Editing an antibody against ThiS

The target is the thiamine biosynthesis protein ThiS from Clostridia.

Target sequence: MITVNGREIDYNTGMTVIDALKAAGESADAMTLVVVDGKLLPCGQPYMEPLADGARIKLLPIISGG

Starting antibody Fv, with each chain numbered sequentially: VH: EVKLQESGAELVKPGASVKLSCKASGYGSDYYLMDWVKQRPGQGLEWIGNILTGFNIINYNEKFKNKATLTVDTSSSTAYMQLSSLTSDDSAVYYCARLDLPTDPRADTRLLFWGQGTSVTVSS VL: DIVMTQSQKFMSTSVGDRVSITCKASQNIGDDLSWYQQKPGKSPKPLIYWASNRYTGVPDRFTGSRSGTDFTLTISNVQSEDLADYFCEQDNGTSSTFGAGTKLELK

Modelled complex:
């Protein structure tokens, strides 16, 4: 299992951050920060790297919604 | 290790405003979430909001968005919360809590630090 | 909004006992749940993160577990210093919700 903002998604070997966000109905754009396992993920190439099973993804929108 | 020092107790009159501070010292990550939490005497904890430092992204609990204003001064490593239009319901202890968000993949996970709390008493 | 329900406000125990404190989330939050201990006049002390991971320095008699949206903090071999309030928290980074707390008391 992978989680995206607490939503559980089935893990597939080779799944990236981008793949996990799509499966959760989310997207990462210039207005969103991505935190994986409590660490702020630099934008760009790290988004294309395979996740480990059990990865915990949090999305922090740059535009605050309250 | 990060340590958080909150400002001293406040005794204030209804209708006034107060600005609480939470100063960080010690070594920590460049990016962190600073949360503010309210606790009335004998009550549980209420989340007020947080600010992500480095990006100045602010999130408020809807209950507090017209009561609290969160800011940070990075040059002094101090986070602030201003409470406006004070009433007796605002009498509480207010905590700051910091969760580091490192970018280094080798860094420790879930480094969480709490301040000692600031007592605010609103008296008629 | 996510509601965190701690149905037991008070629990009585004796030194040496095993006690379980429960917290229920109103929706699926994964394992995104923390447990805190608080003693009178003190700030909350972090115990557990991600449902079952102990913070450094927390005795191994404290264990966290999850079954769906039901979360449990178990204290084995209760010590007198474990008498405190216990809170659960859900935190998704942009909002947070606390349970109302469970006070652990001596019989």
């Amino acid at each position: 299992m992978i989680t995206v903002n607490g939503r559980e998604i089935d893990y597939n070997t080779g799944m990236t951050v981008i793949d996990a966000l799509k499966a959760a109905g989310e997207s990462a754009d210039a207005m969103t920060l991505v935190v994986v396992d409590g660490k702020l993920l630099p934008c760009g190439q790290p988004y294309m790297e395979p996740l480990a099973d059990g990865a915990r993804i949090k999305l922090l929108p740059i535009i605050s919604g309250g | 290790e990060v340590k958080l020092q909150e400002s001293g107790a406040e005794l204030v009159k209804p209708g006034a405003s107060v600005k609480l501070s939470c100063k960080a010292s010690g070594y920590g990550s460049d990016y962190y979430l600073m949360d503010w939490v309210k606790q009335r005497p004998g009550q549980g904890l209420e989340w007020i909001g947080n600010i992500l430092t480095g990006f100045n992204i602010i999130n408020y609990n809807e209950k507090f968005k017209n009561k609290a204003t969160l800011t940070v001064d990075t040059s002094s490593s101090t986070a602030y919360m201003q409470l406006s239009s004070l009433t007796s319901d605002d009498s509480a202890v207010y905590y700051c809590a910091r969760l580091d968000l490192p970018t280094d993949p080798r860094a420790d996970t879930r480094l969480l630090f709490w301040g000692q709390g600031t007592s605010v008493t609103v008296s008629s | 909004d996510i509601v965190m329900t701690q149905s037991q406000k008070f629990m009585s125990t004796s030194v040496g006992d095993r006690v379980s404190i429960t917290c229920k989330a109103s929706q699926n939050i994964g394992d995104d749940l923390s447990w805190y201990q608080q003693k009178p006049g003190k700030s909350p002390k972090p115990l557990i993160y991600w449902a079952s991971n102990r913070y450094t320095g927390v005795p191994d008699r404290f264990t966290g577990s999850r079954s769906g949206t039901d979360f449990t903090l178990t204290i084995s071999n209760v010590q007198s210093e474990d008498l405190a309030d216990y809170f659960c928290e859900q935190d998704n980074g942009t909002s947070s919700t606390f349970g109302a707390g469970t006070k652990l008391e001596l019989k």

All structures and binding changes here come from computer predictions, not lab measurements.

Problem: Heavy Y31 in CDR-H1 rests against target L40, and heavy L101 in CDR-H3 against target V35. Does heavy Y31E + L101N hurt binding?

Solution: Yes, predicted binding falls sharply, and the starting design remains the baseline. The variant has no reliable placement on the target. Polar side chains probably suit these hydrophobic partners poorly, though either edit could be responsible.

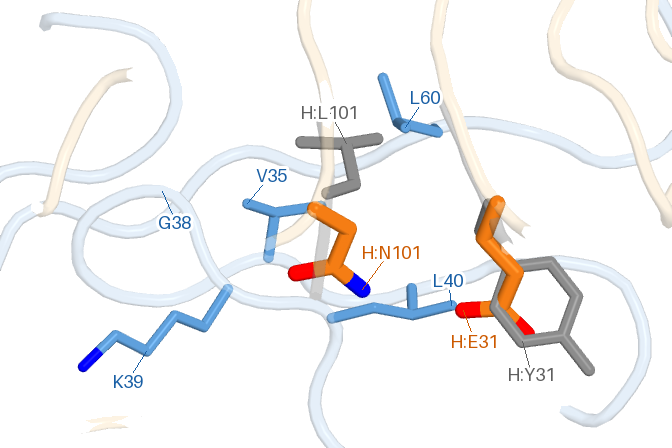
Heavy Y31E + L101N overlaid on the baseline pose near target V35 and L40, with old side chains gray, new ones orange and target residues blue. Here and below, any dashes link polar atoms that lie close in one sampled model; only those that persist from model to model count as bonds in the text.

Problem: Heavy R110 in CDR-H3 has no consistent target contact, while light G30 in CDR-L1 forms a backbone hydrogen bond with target G6. Does heavy R110Q + light G30A bind less or more avidly than the baseline?

Solution: More avidly, the prediction says, so both edits carry forward. Heavy Q110 grazes target G38, and light A30 trades the hydrogen bond for packing against target T3 and G6. The added methyl group may help, as may shedding a positive charge near a target surface bearing lysines.

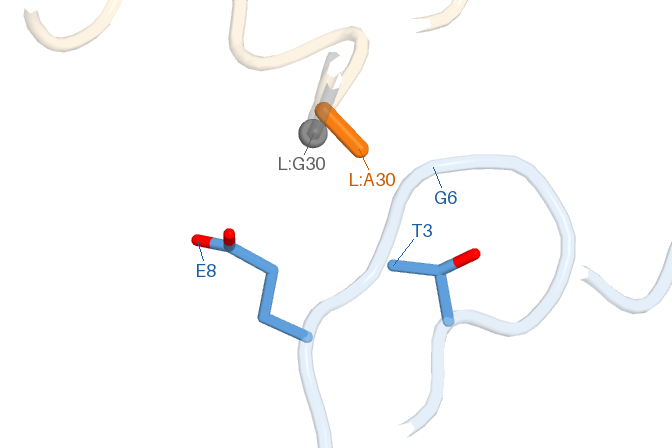
Light G30A with target T3, G6 and E8.

Problem: Heavy D104 in CDR-H3 only brushes target K39, and light D32 in CDR-L1 makes a salt bridge with target K58. Is heavy D104T + light D32T better or worse than the baseline?

Solution: Much worse in predicted binding, so the baseline stays. No convincing complex emerges. Both edits remove a negative charge beside a target lysine, which plausibly costs electrostatic attraction.

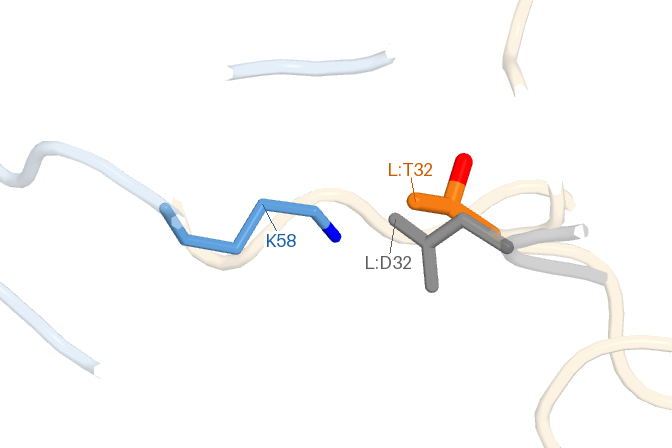
Light D32T overlaid on the baseline pose beside target K58.

Problem: Heavy I57 in CDR-H2 lies against target P61 and I62, and light W50 in CDR-L2 against target D37 and R56. Would heavy I57L + light W50F compromise the antibody's hold?

Solution: Yes, the modelled hold weakens, and neither edit is kept. Heavy L57 retains its partners and adds target L60, while light F50 keeps target R56 but loses D37. The smaller ring may cover too little surface, although the leucine could also contribute to the decline.

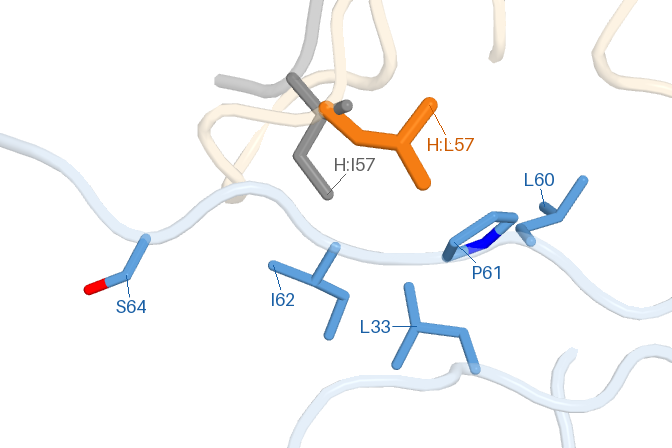
Heavy I57L with target L60, P61 and I62.

Problem: Heavy L33 in CDR-H1 makes no lasting contact with the target. Does heavy L33F hurt binding?

Solution: No, it is predicted to help, and this variant becomes the baseline. Heavy F33 reaches target L60, and heavy L101 gains contact with target K39 and L40, though light A30 loses target T3. The larger ring probably fills space beside the hydrophobic strand and helps neighbouring side chains settle.

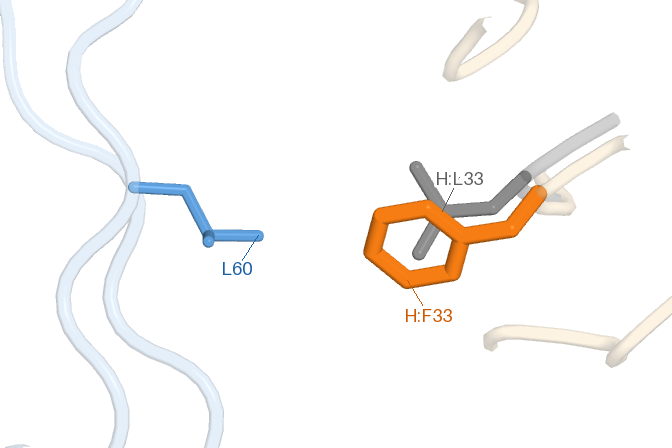
Heavy L33F beside target L60.

Problem: Heavy D104 still skims target K39, and light D32 still pairs with target K58. Compared with the baseline, does heavy D104A + light D32S bind less or more avidly?

Solution: Far less avidly in the model, so both aspartates stay. The antibody finds no dependable pose. Smaller neutral side chains do no better than threonines, which suggests that at least one of the two charges matters.

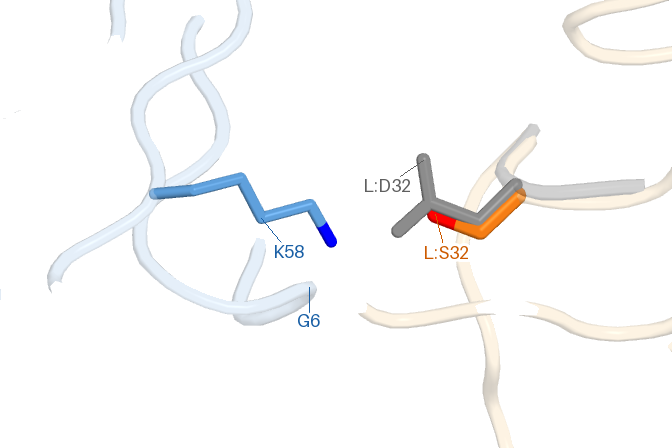
Light D32S overlaid on the baseline pose near target G6 and K58.

Problem: Heavy F55 in CDR-H2 sits against target L33 and L40. If you are choosing a variant to order, is heavy F55Y better or worse than the baseline?

Solution: Neither: expected binding is about the same, and heavy F55 stays. Tyrosine touches the same two leucines. The shared aromatic ring seems to do the work, with the hydroxyl tolerated but finding no useful partner.

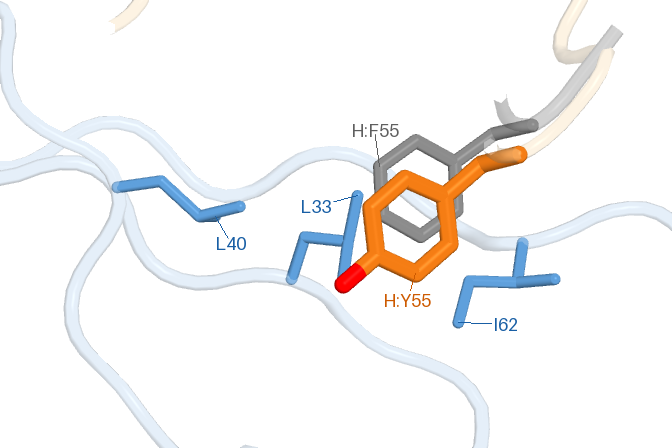
Heavy F55Y with target L33, L40 and I62.

Problem: Heavy F33 leans on target L60, and light A30 on target G6. Would heavy F33E + light A30G loosen the hold?

Solution: Yes, the predicted hold is much weaker, and the baseline stands. Heavy E33 hardly reaches target L60, and heavy L101 loses target K39 and L40. Light G30 recovers its backbone hydrogen bond, heavy T109 gains packing on target G38, and light D91 gains a backbone hydrogen bond to target K58, but these do not compensate. A charge beside hydrophobic surface is a plausible culprit, though the lost alanine may count too.

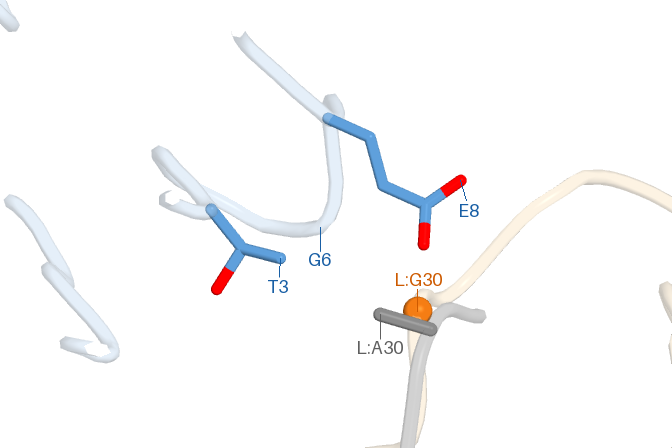
Light A30G with target T3, G6 and E8.

Problem: Heavy L101 now nestles against target V35, K39 and L40. Does heavy L101P hurt binding?

Solution: Yes, computed binding suffers badly, so leucine stays. The variant cannot be placed with confidence. Proline lacks leucine's reach and restricts the backbone, so it may both leave a gap and distort CDR-H3, whose backbone hydrogen-bonds to target K39 and L40.

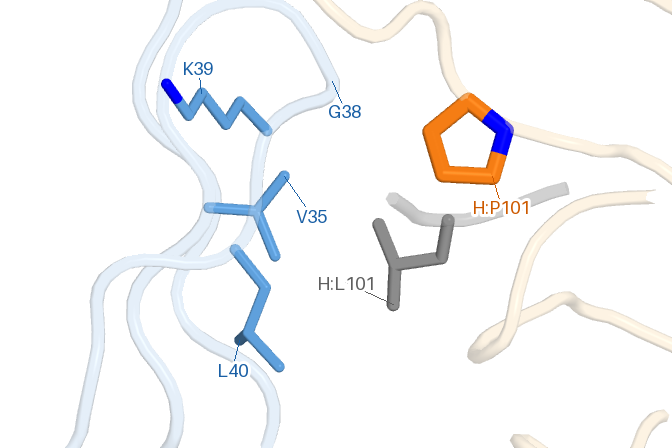
Heavy L101P with target V35, K39 and L40.

Problem: Heavy R106 in CDR-H3 has only a glancing contact with target K39. Does heavy R106S bind less or more avidly than the baseline?

Solution: About equally avidly by prediction, and the edit is not kept. Serine touches target K39 just as lightly. This side chain appears peripheral, since losing both its length and its charge makes little difference.

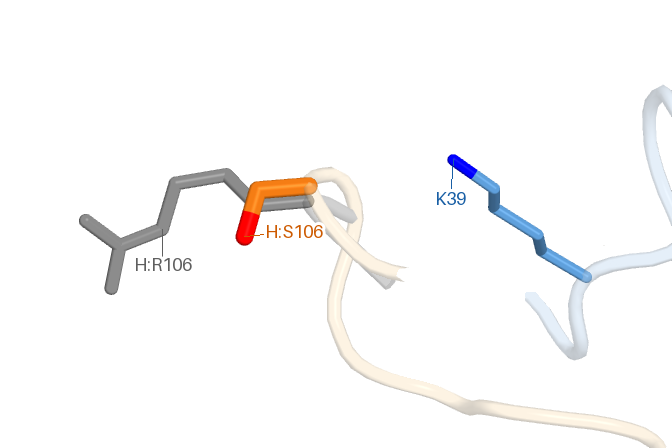
Heavy R106S beside target K39.

Problem: Heavy D104 sits at the fringe of target K39, and light A30 rests on target G6. Does heavy D104Y + light A30K bind better or worse than the baseline?

Solution: Far worse, according to the model, leaving the baseline unchanged. No trustworthy pose is found. Lysine may crowd the target around G6. Every variant lacking heavy D104 has also fared badly, so it may shape the loop or attract target K39, but each carries a second edit, and its faint contact settles nothing.

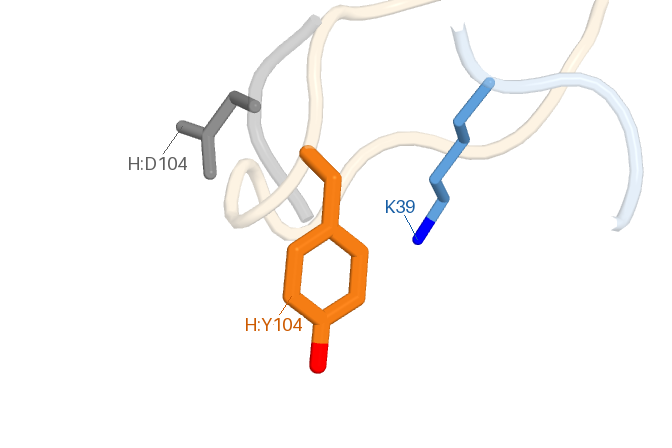
Heavy D104Y overlaid on the baseline pose beside target K39.

Problem: Heavy L101 again has target V35, K39 and L40 as its partners. Would heavy L101R compromise the hold?

Solution: Yes, severely in the prediction, and the edit is dropped. The model gives no firm binding position. Arginine probably brings too much length and an unwelcome positive charge to a hydrophobic spot bordered by target K39.

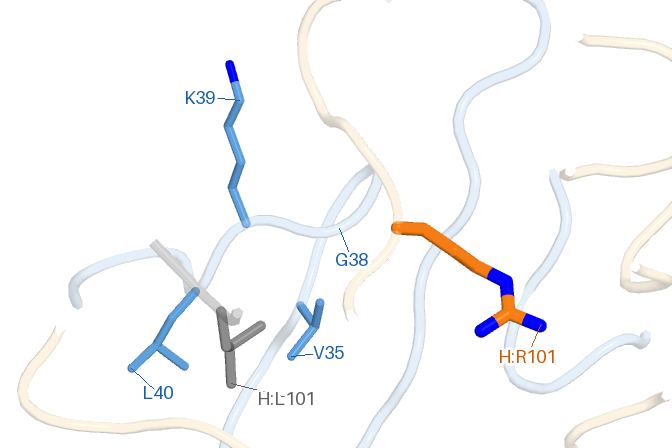
Heavy L101R overlaid on the baseline pose near target V35, K39 and L40.

Problem: Heavy S29 in CDR-H1 has no regular partner on the target. Does heavy S29A hurt binding?

Solution: No, predicted binding is essentially unchanged, and the baseline keeps its serine. Alanine makes no consistent contact either, so the missing hydroxyl probably goes unnoticed at the interface.

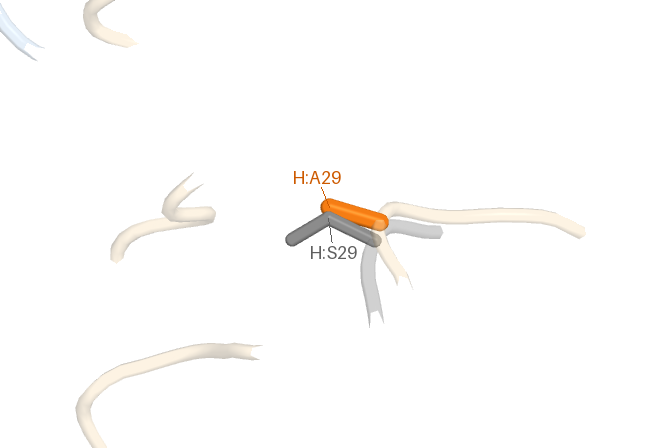
Heavy S29A, with no target residue close enough to draw.

Problem: In CDR-L3, light G93 makes no persistent contact, and light T94 just grazes target L60. Does light G93Y + T94Q bind less or more avidly than the baseline?

Solution: More avidly in the model, and both edits join the baseline. Light Y93 spreads across target V35, K58 and L60, light Q94 presses on target L60, and light W50 adds target G38. Meanwhile, heavy F33 loses target L60 and heavy T109 loses target K39. The larger side chains probably cover the strands more fully, though their separate contributions are unknown.

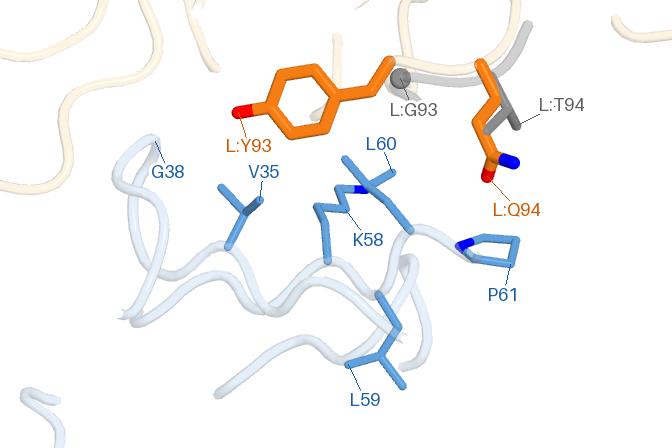
Light G93Y + T94Q with target V35, K58 and L60.

Problem: Heavy L101 contacts target V35, K39 and L40, while heavy P105, in the same loop, makes a backbone hydrogen bond to target K39. Is heavy L101F + P105W a better or worse choice than the baseline?

Solution: Much worse for predicted binding, so neither edit is kept. Heavy F101 retains only target V35, and heavy W105 packs against target K39 without the hydrogen bond. Heavy F33 regains target L60, but heavy F55 loses target L40, and heavy T109 loses its hydrogen bond to the target G38 backbone. One or both bulky rings probably push the loop out of its close fit.

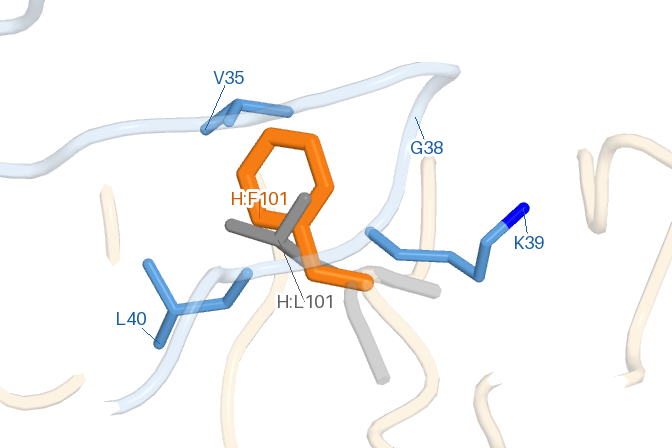
Heavy L101F with target V35, K39 and L40.

The best design overall carries heavy L33F + R110Q and light G30A + G93Y + T94Q. It has a confidently modelled interface and is predicted to bind far better than the start.

Final sequence: VH: EVKLQESGAELVKPGASVKLSCKASGYGSDYYFMDWVKQRPGQGLEWIGNILTGFNIINYNEKFKNKATLTVDTSSSTAYMQLSSLTSDDSAVYYCARLDLPTDPRADTQLLFWGQGTSVTVSS VL: DIVMTQSQKFMSTSVGDRVSITCKASQNIADDLSWYQQKPGKSPKPLIYWASNRYTGVPDRFTGSRSGTDFTLTISNVQSEDLADYFCEQDNYQSSTFGAGTKLELK

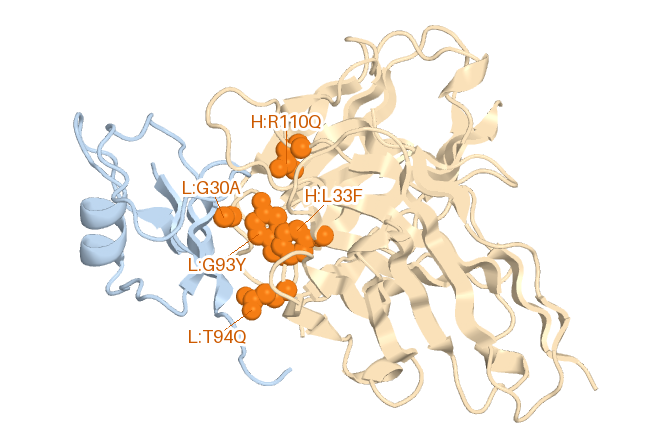
The final complex, with the target pale blue, the antibody pale orange and side chains that differ from the start as orange spheres.

What does ThiS want from a binder? The predictions favor close hydrophobic coverage of target L33, V35, L40, L60 and I62. Heavy L101 is central, and its medium-sized, branched, nonpolar side chain appears to fit best. Around it sit heavy Y31, heavy I57 and an aromatic ring at heavy 55, either phenylalanine or tyrosine. Phenylalanine at heavy 33 helps when introduced, although its direct contact later disappears, and light Y93 and Q94 together extend the coverage over target L60.

The predictions also favor a CDR-H3 shape that preserves the hydrogen bonds involving the heavy P102, P105 and A107 backbones and target K39 and L40, along with those from heavy T109 to the target D37 and G38 backbone. The light chain supplies complementary charges: D31 and D32 meet target R56, D32 also meets target K58, and framework R66 meets target E8. Light W50 offers a broad ring to target D37, G38 and R56, while small light A30 fits against target G6.

The modelled results argue against proline or arginine at heavy 101 and, less directly, against polar residues on the hydrophobic patch, extra bulk in CDR-H3, or removing heavy D104 and light D32 together. Heavy 29 and 106 look like places with room to vary.